An exposed stretch of β-strand poses a mixed chemical problem: its backbone needs hydrogen-bond partners, while its side chains put greasy leucines close to threonines and charged arginines. The target presenting this site is a DUF7718 domain-containing protein, and the binder is a 90-residue minibinder. All structures and changes in binding described here are computed, not measured.

Target sequence: MKLTRHTYLLTLNDRKRHEHVTEQGAVKQFTVQYETFIEGNWCPVIRYDTAHGFPHMDRIRPDDTVEKIPLLTKDLGEALTFADQDIDENWARYKEAYLKRKRA

Starting binder sequence: MKNTFKLEIKNGKVRIVTKSSSEEILKKGIKSLEFKQFANVLVNNDLADKEIVHFKFIDADGYLFKADAHVKVEEDGSQSFLVIVELLSQ

Folding the sequences together gives this model.
């Protein structure tokens, strides 16, 4: 089994954290997380992972409560690709929603 | 590598490890505000050993760069970074 960790700075204050485990080229588990830097802290906003035995998305609120959304696929390679693409394409929208709730 | 610089960031110091054929443009890139801010992000965050941190930036002259920082946790627990900076734009 091989553990791989990457961080992609989308901006200096916005990052995608990517961690996955492979065995013989097959994805066995992953976490892909969008975080934004607020007042000295990297705050998780969106997390895709394989905790609890299935791939799912967490929408994390500023009070740390979580909305959990199962992914449509159980194929971990497809789920990882979807997670990466969703964050790459939509992180700014997720950030806006998060900040709106923080100020509420 | 033809369009790359390799740097070491350790103990708050930046050291050029390997030079490149695009030295003047790459030297300007690593002196840019954008690269200095990236370096500050690296040293002020807890990163995992063997983690790779990726950043693309454009300097004041409009040159596009990619920086890939390879994290090394030293035996004393401090972090150092081997940074590969590549010029991407023509």
């Amino acid at each position: 089994m091989k553990l791989t960790r990457h961080t992609y700075l989308l901006t200096l204050n916005d990052r995608k954290r990517h961690e996955h485990v492979t065995e013989q080229g097959a994805v066995k588990q992953f976490t892909v997380q969008y975080e934004t830097f607020i007042e000295g802290n990297w705050c998780p906003v969106i997390r895709y992972d394989t905790a609890h035995g299935f791939p799912h998305m967490d929408r994390i609120r500023p009070d740390d409560t979580v909305e959990k959304i199962p992914l449509l696929t159980k194929d971990l390679g497809e789920a990882l690709t979807f997670a990466d693409q969703d964050i790459d394409e939509n992180w700014a929208r997720y950030k806006e929603a998060y900040l709106k709730r923080k100020r509420a | 590598m033809k369009n790359t610089f390799k740097l070491e960031i350790k103990n708050g110091k930046v050291r050029i490890v390997t030079k490149s054929s695009s030295e003047e443009i790459l030297k300007k890139g690593i002196k840019s505000l954008e690269f200095k801010q990236f370096a500050n992000v690296l040293v002020n965050n807890d990163l995992a050993d063997k983690e790779i941190v990726h950043f693309k930036f454009i300097d004041a002259d409009g040159y596009l760069f990619k920086a890939d920082a390879h994290v090394k946790v030293e035996e004393d627990g401090s972090q150092s970074f081997l940074v590969i900076v590549e010029l991407l734009s023509q």

At the start, binder strand 3 pairs with the target through backbone hydrogen bonds from I52 and H54 to target R5, T7 and L9. Binder helix 2 lies against target L9 and L12, and the following loop reaches target R5, R15 and W42. Each mutant is built from and compared with the current lead, initially the starting design. All substitutions are in the binder.

## Mutant 1: V53A

V53, on strand 3, rests against target T7 and L9. For the binder in complex with the target, V53A is predicted to be a strongly affinity-reducing change. No reliable bound arrangement emerges, possibly because alanine leaves a gap beside the paired strands. Valine stays.

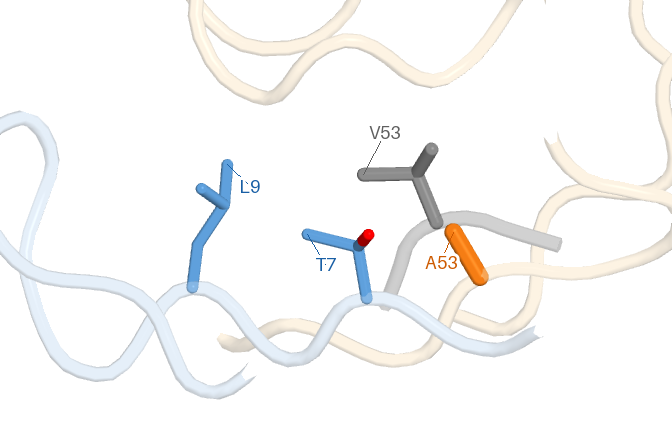
V53A overlaid on the earlier pose near target T7 and L9, with the old side chain gray, the new one orange and target residues blue. Throughout, dashed lines are the polar contacts of just the one model drawn; the text goes by what most predictions agree on, which may be fewer bonds.

## Mutant 2: F38Y

F38, on helix 2, contacts target L9. F38Y is expected to strengthen the complex greatly, and this mutant becomes the current lead. Tyrosine reaches target T11 and L12 as well as L9, while binder F55 lets go of target L12. The hydroxyl-bearing ring may suit this partly polar patch, although no hydrogen bond from it is evident.

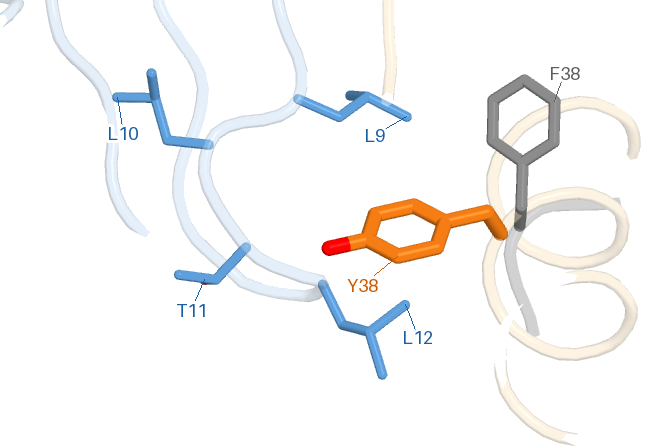
F38Y with target L9, L10, T11 and L12.

## Mutant 3: V41M

V41, about a helical turn from Y38, also touches target L9. Variant V41M behaves in the prediction as a severely compromised binder and is dropped. Methionine keeps that contact, but Y38 loses target T11 and L12, and F55 returns to target L12. The longer side chain probably disturbs the seating of the helix.

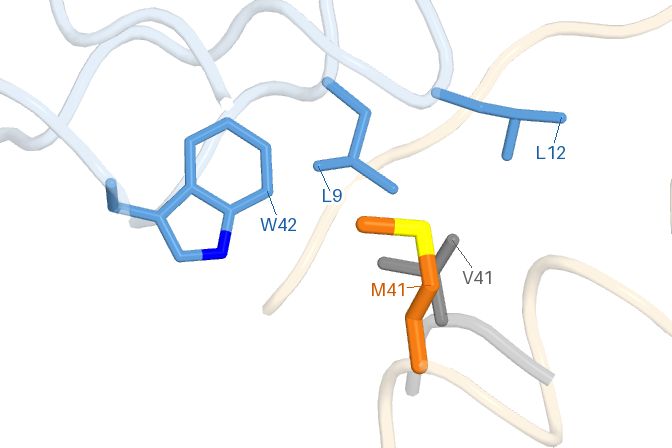
V41M with target L9, L12 and W42.

## Mutant 4: F5I, V41K, N45E

Binder F5, on strand 1, has no persistent target contact; V41 touches target L9, and loop residue N45 hydrogen-bonds to target W42. Owing to these three substitutions, the modelled complex weakens sharply, and the current lead stands.

I5 remains off the interface, K41 shifts to target L12, and E45 forms a salt bridge with target R15 while bonding to and leaning on target W42. Y38 again loses target T11 and L12, with F55 picking up the latter. A charge among leucines may outweigh the new salt bridge, but the individual effects are not separated.

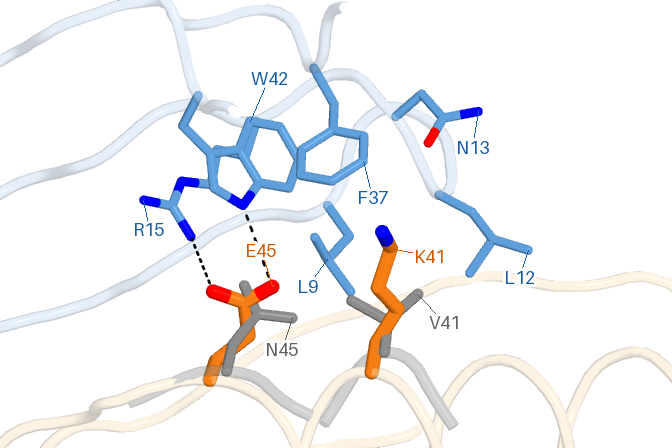
V41K and N45E with nearby target residues, including L9, L12, R15 and W42.

## Mutant 5: Y38L

Y38 spans target L9, T11 and L12. The predicted consequence of Y38L is greatly weakened binding, so tyrosine is retained. Leucine reaches only target L12, suggesting that hydrophobicity cannot replace the length and flat face of the ring.

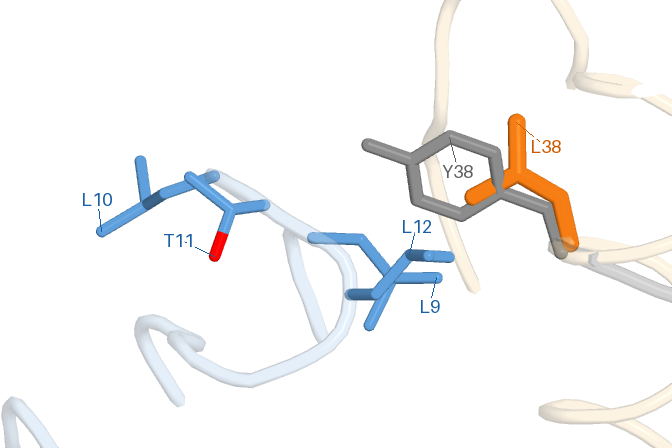
Y38L with target L9, L10, T11 and L12.

## Mutant 6: Y38F, N45G, F55Y

Y38 covers target L9, T11 and L12, N45 bonds to target W42, and F55 on strand 3 meets target L9. In complex with the target, this combination is computed to reduce affinity substantially and is set aside.

F38 touches only target L9, G45 makes a backbone hydrogen bond to target R15, and Y55 contacts target L9 and L12. Undoing F38Y probably explains much of the loss, given mutant 2, though the other substitutions may contribute.

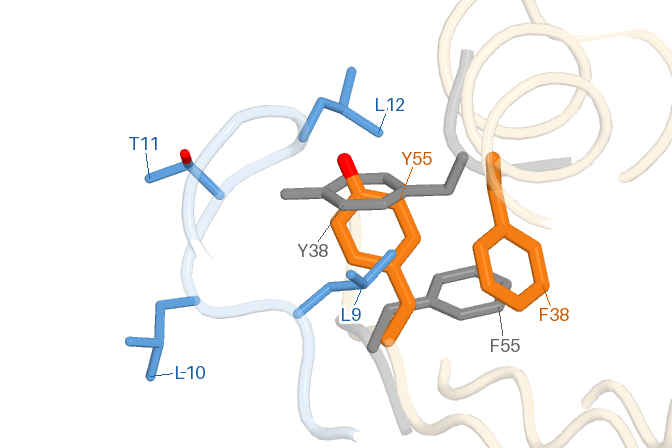
Y38F and F55Y with target L9, L10, T11 and L12.

## Mutant 7: N45Q, A48S, F55V

In the loop, N45 bonds to target W42 and A48 sits against target R5; F55 contacts target L9. Together, the substitutions are expected to weaken the complex, and none is kept.

Q45 bonds to target R15 instead, S48 only grazes target R5, V55 still meets target L9, and V41 gains target L12. Looser loop packing or the smaller side chain at binder position 55 could be responsible.

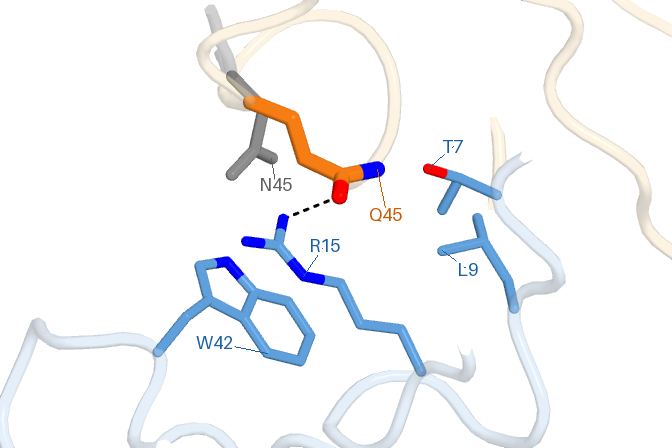
N45Q with target T7, L9, R15 and W42.

## Mutant 8: E23S, D46E, L47F

E23, D46 and L47 are loop residues without lasting target contacts. The triple variant is modelled as an improved binder and becomes the current lead, carrying Y38 with it.

F47 now lies against target T7, E46 brushes target R17, and S23 stays out of contact. Binder E51 also gains packing against target H6. The added aromatic surface is a plausible cause, but none of the three substitutions is tested alone.

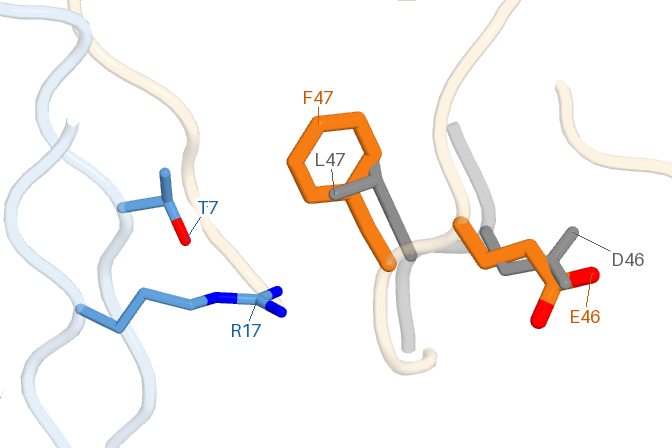
L47F and D46E with target T7 and R17.

## Mutant 9: E46Q

E46 makes only glancing contact with target R17. With E46Q, the complex is predicted to hold about as before, and the current lead is unchanged. Glutamine skims the same arginine, so the negative charge here seems to contribute little.

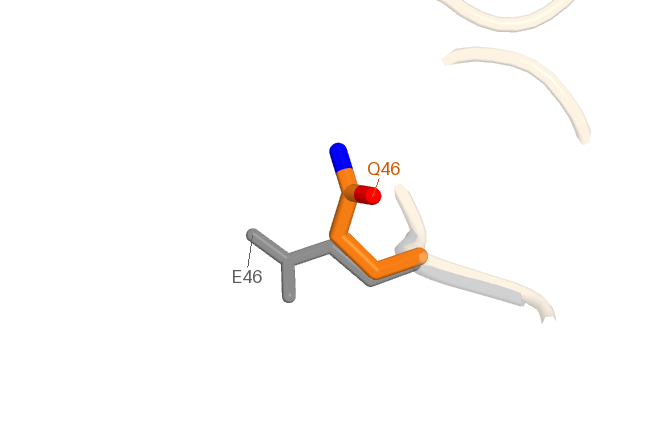
Close-up of E46Q in the binder.

## Mutant 10: F47W

F47 rests on target T7. The computed consequence of F47W is preserved binding, and phenylalanine stays. Tryptophan keeps the contact, while E51 loses its packing against target H6. The loop apparently has room for a larger ring but gains nothing from it.

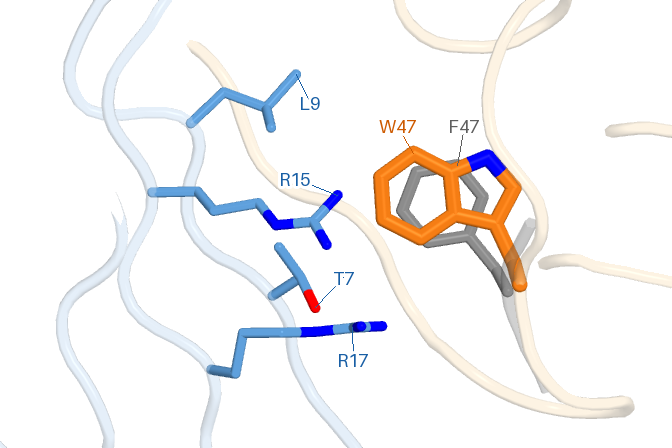
F47W with target T7, L9, R15 and R17.

## Mutant 11: Y38S, V53S, F55M

All three original residues touch target L9; Y38 also covers target T11 and L12, and V53 target T7. For the bound pair, this set is a strongly affinity-reducing change in the prediction and is discarded. The binder cannot be placed on the target with confidence. Small polar serines probably strip away much of the nonpolar packing, while the role of methionine is unresolved.

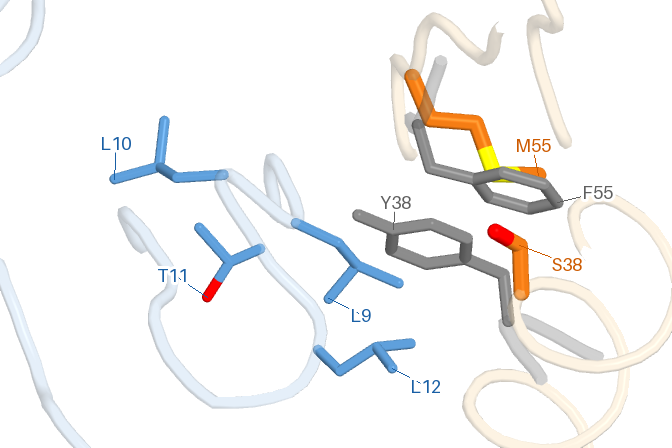
Y38S and F55M overlaid on the earlier pose, with target L9, L10, T11 and L12.

## Mutant 12: V53A

V53 still contacts target T7 and L9, now in a binder carrying S23, Y38, E46 and F47. V53A is expected to weaken this complex, so valine remains.

Alanine scarcely reaches target T7, Y38 loses target T11 and L12, and F55 regains target L12. Valine may therefore help position the helix as well as fill space. The penalty is milder than in mutant 1, perhaps because the intervening substitutions provide additional support.

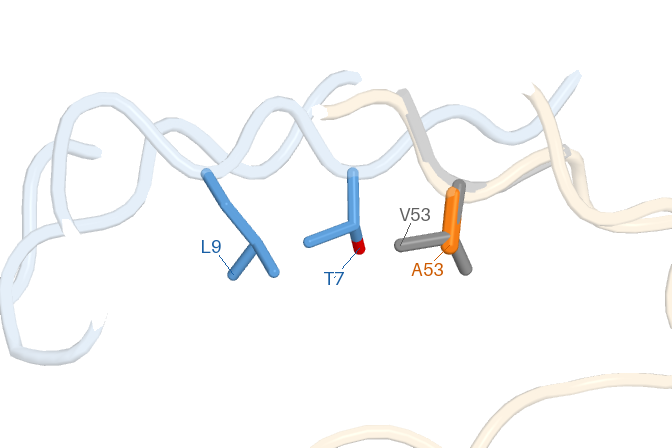
V53A with target T7 and L9.

## Mutant 13: E51R

E51, on strand 3, lies against target R5 and H6, hydrogen-bonds to target T7 and forms a salt bridge with target R17. Variant E51R behaves as a compromised binder in the modelling and is not carried forward.

Arginine keeps contact with target R5, H6 and T7, adding a hydrogen bond to the target H6 backbone and a salt bridge with target E19. However, it brings positive charge close to target R5 and R17, while V41 loses target L9 and F47 loses target T7. Repulsion and lost packing likely outweigh the new bonds.

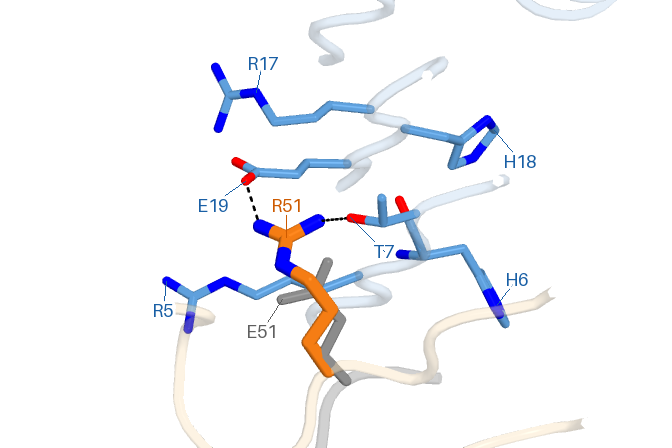
E51R with target R5, H6, T7, R17, H18 and E19.

## Mutant 14: I52R, V53S, H54N

I52 and H54 supply the backbone pairing and both touch target H6. H54 also hydrogen-bonds to that histidine and contacts target Y8, while V53 meets target T7 and L9. Owing to these substitutions, the predicted complex weakens drastically, and the current lead stands.

No dependable binding geometry remains. Although the new residues retain their backbone bonding groups, they probably offer poorer packing and less preference for a strand conformation.

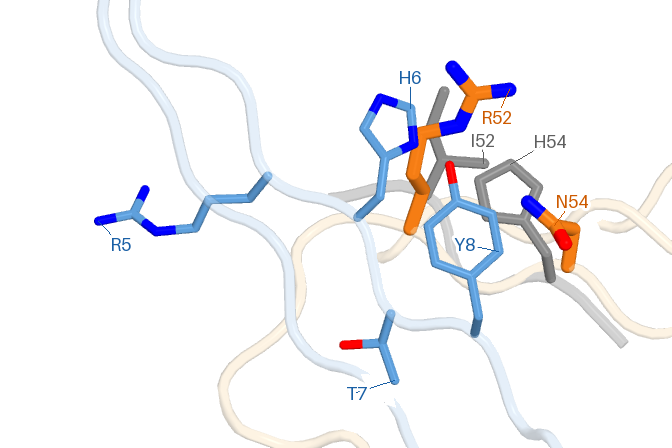
H54N and I52R overlaid on the earlier pose, with target R5, H6, T7 and Y8.

## Mutant 15: L42V

L42, on helix 2, just brushes target L9. The expected consequence of L42V is essentially preserved binding, and leucine is kept. Valine makes the same marginal contact, consistent with a position at the fringe of the interface.

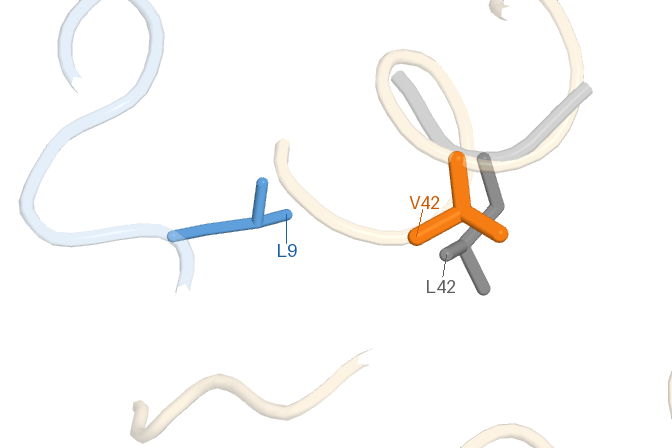
L42V with target L9.

## Mutant 16: Y38I

Y38 continues to cover target L9, T11 and L12. In complex with the target, Y38I is predicted to lower affinity greatly and is not adopted. Isoleucine holds no stable target contact, V41 loses target L9, and E51 loses target H6. A short, β-branched side chain probably lacks the reach to seat the helix.

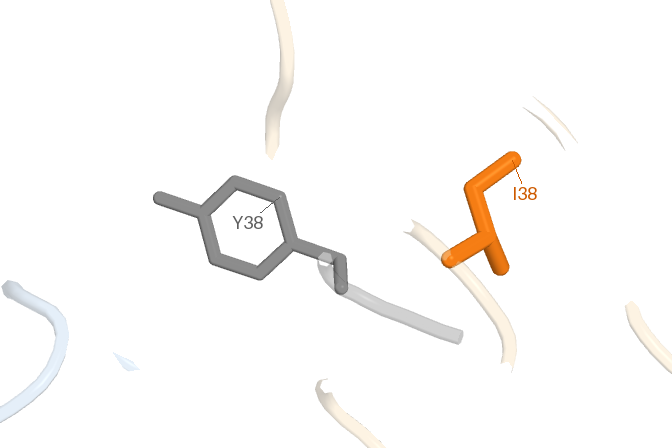
Y38I, with the earlier binder overlaid on the new pose.

## Mutant 17: N45D

N45 hydrogen-bonds to target W42. N45D is expected to leave the strength of the complex about unchanged, so asparagine stays. Aspartate retains the bond and adds a salt bridge with target R15. The contacts alone do not explain the lack of gain; the cost of removing water from the charges may offset their attraction.

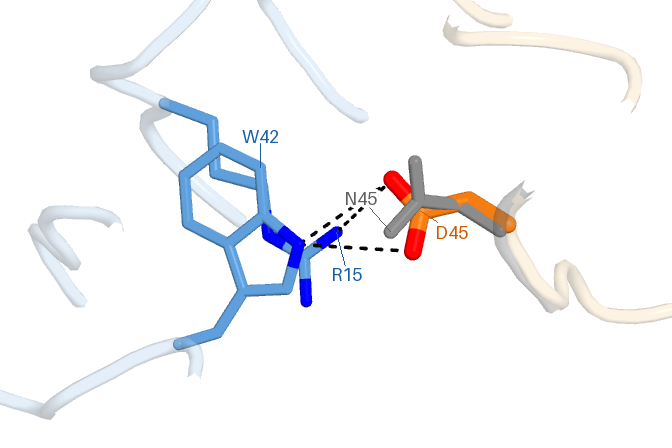
N45D with target R15 and W42.

## The final design and what the target favors

The best design overall is mutant 8, which carries E23S, F38Y, D46E and L47F. It is predicted to bind far better than the start, with a confidently modelled interface.

Final binder sequence: MKNTFKLEIKNGKVRIVTKSSSSEILKKGIKSLEFKQYANVLVNNEFADKEIVHFKFIDADGYLFKADAHVKVEEDGSQSFLVIVELLSQ

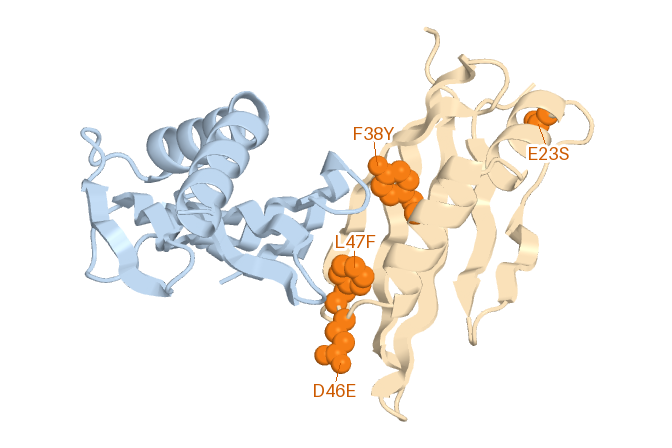
The whole final complex, with the target pale blue, the binder pale orange and side chains that differ from the start as orange spheres.

The predictions favor a binder strand paired with target R5 through L9, backed by a helix covering target L9, T11 and L12. The clearest binder preferences are tyrosine at 38, compact valines at 41 and 53, and glutamate at 51 beside the target's arginines. I52, H54 and F55 are worth retaining, although they are only changed in combinations. Either phenylalanine or tryptophan suits position 47, and conservative substitutions at 42, 45 and 46 (L42V, N45D, E46Q) make little difference.

The predictions disfavor phenylalanine or aliphatic residues at binder position 38, long side chains at 41, small ones at 53 and positive charge at 51. No mutant that adds a salt bridge improves predicted binding, so close packing around target L9 and its neighbors takes priority over extra charge pairs.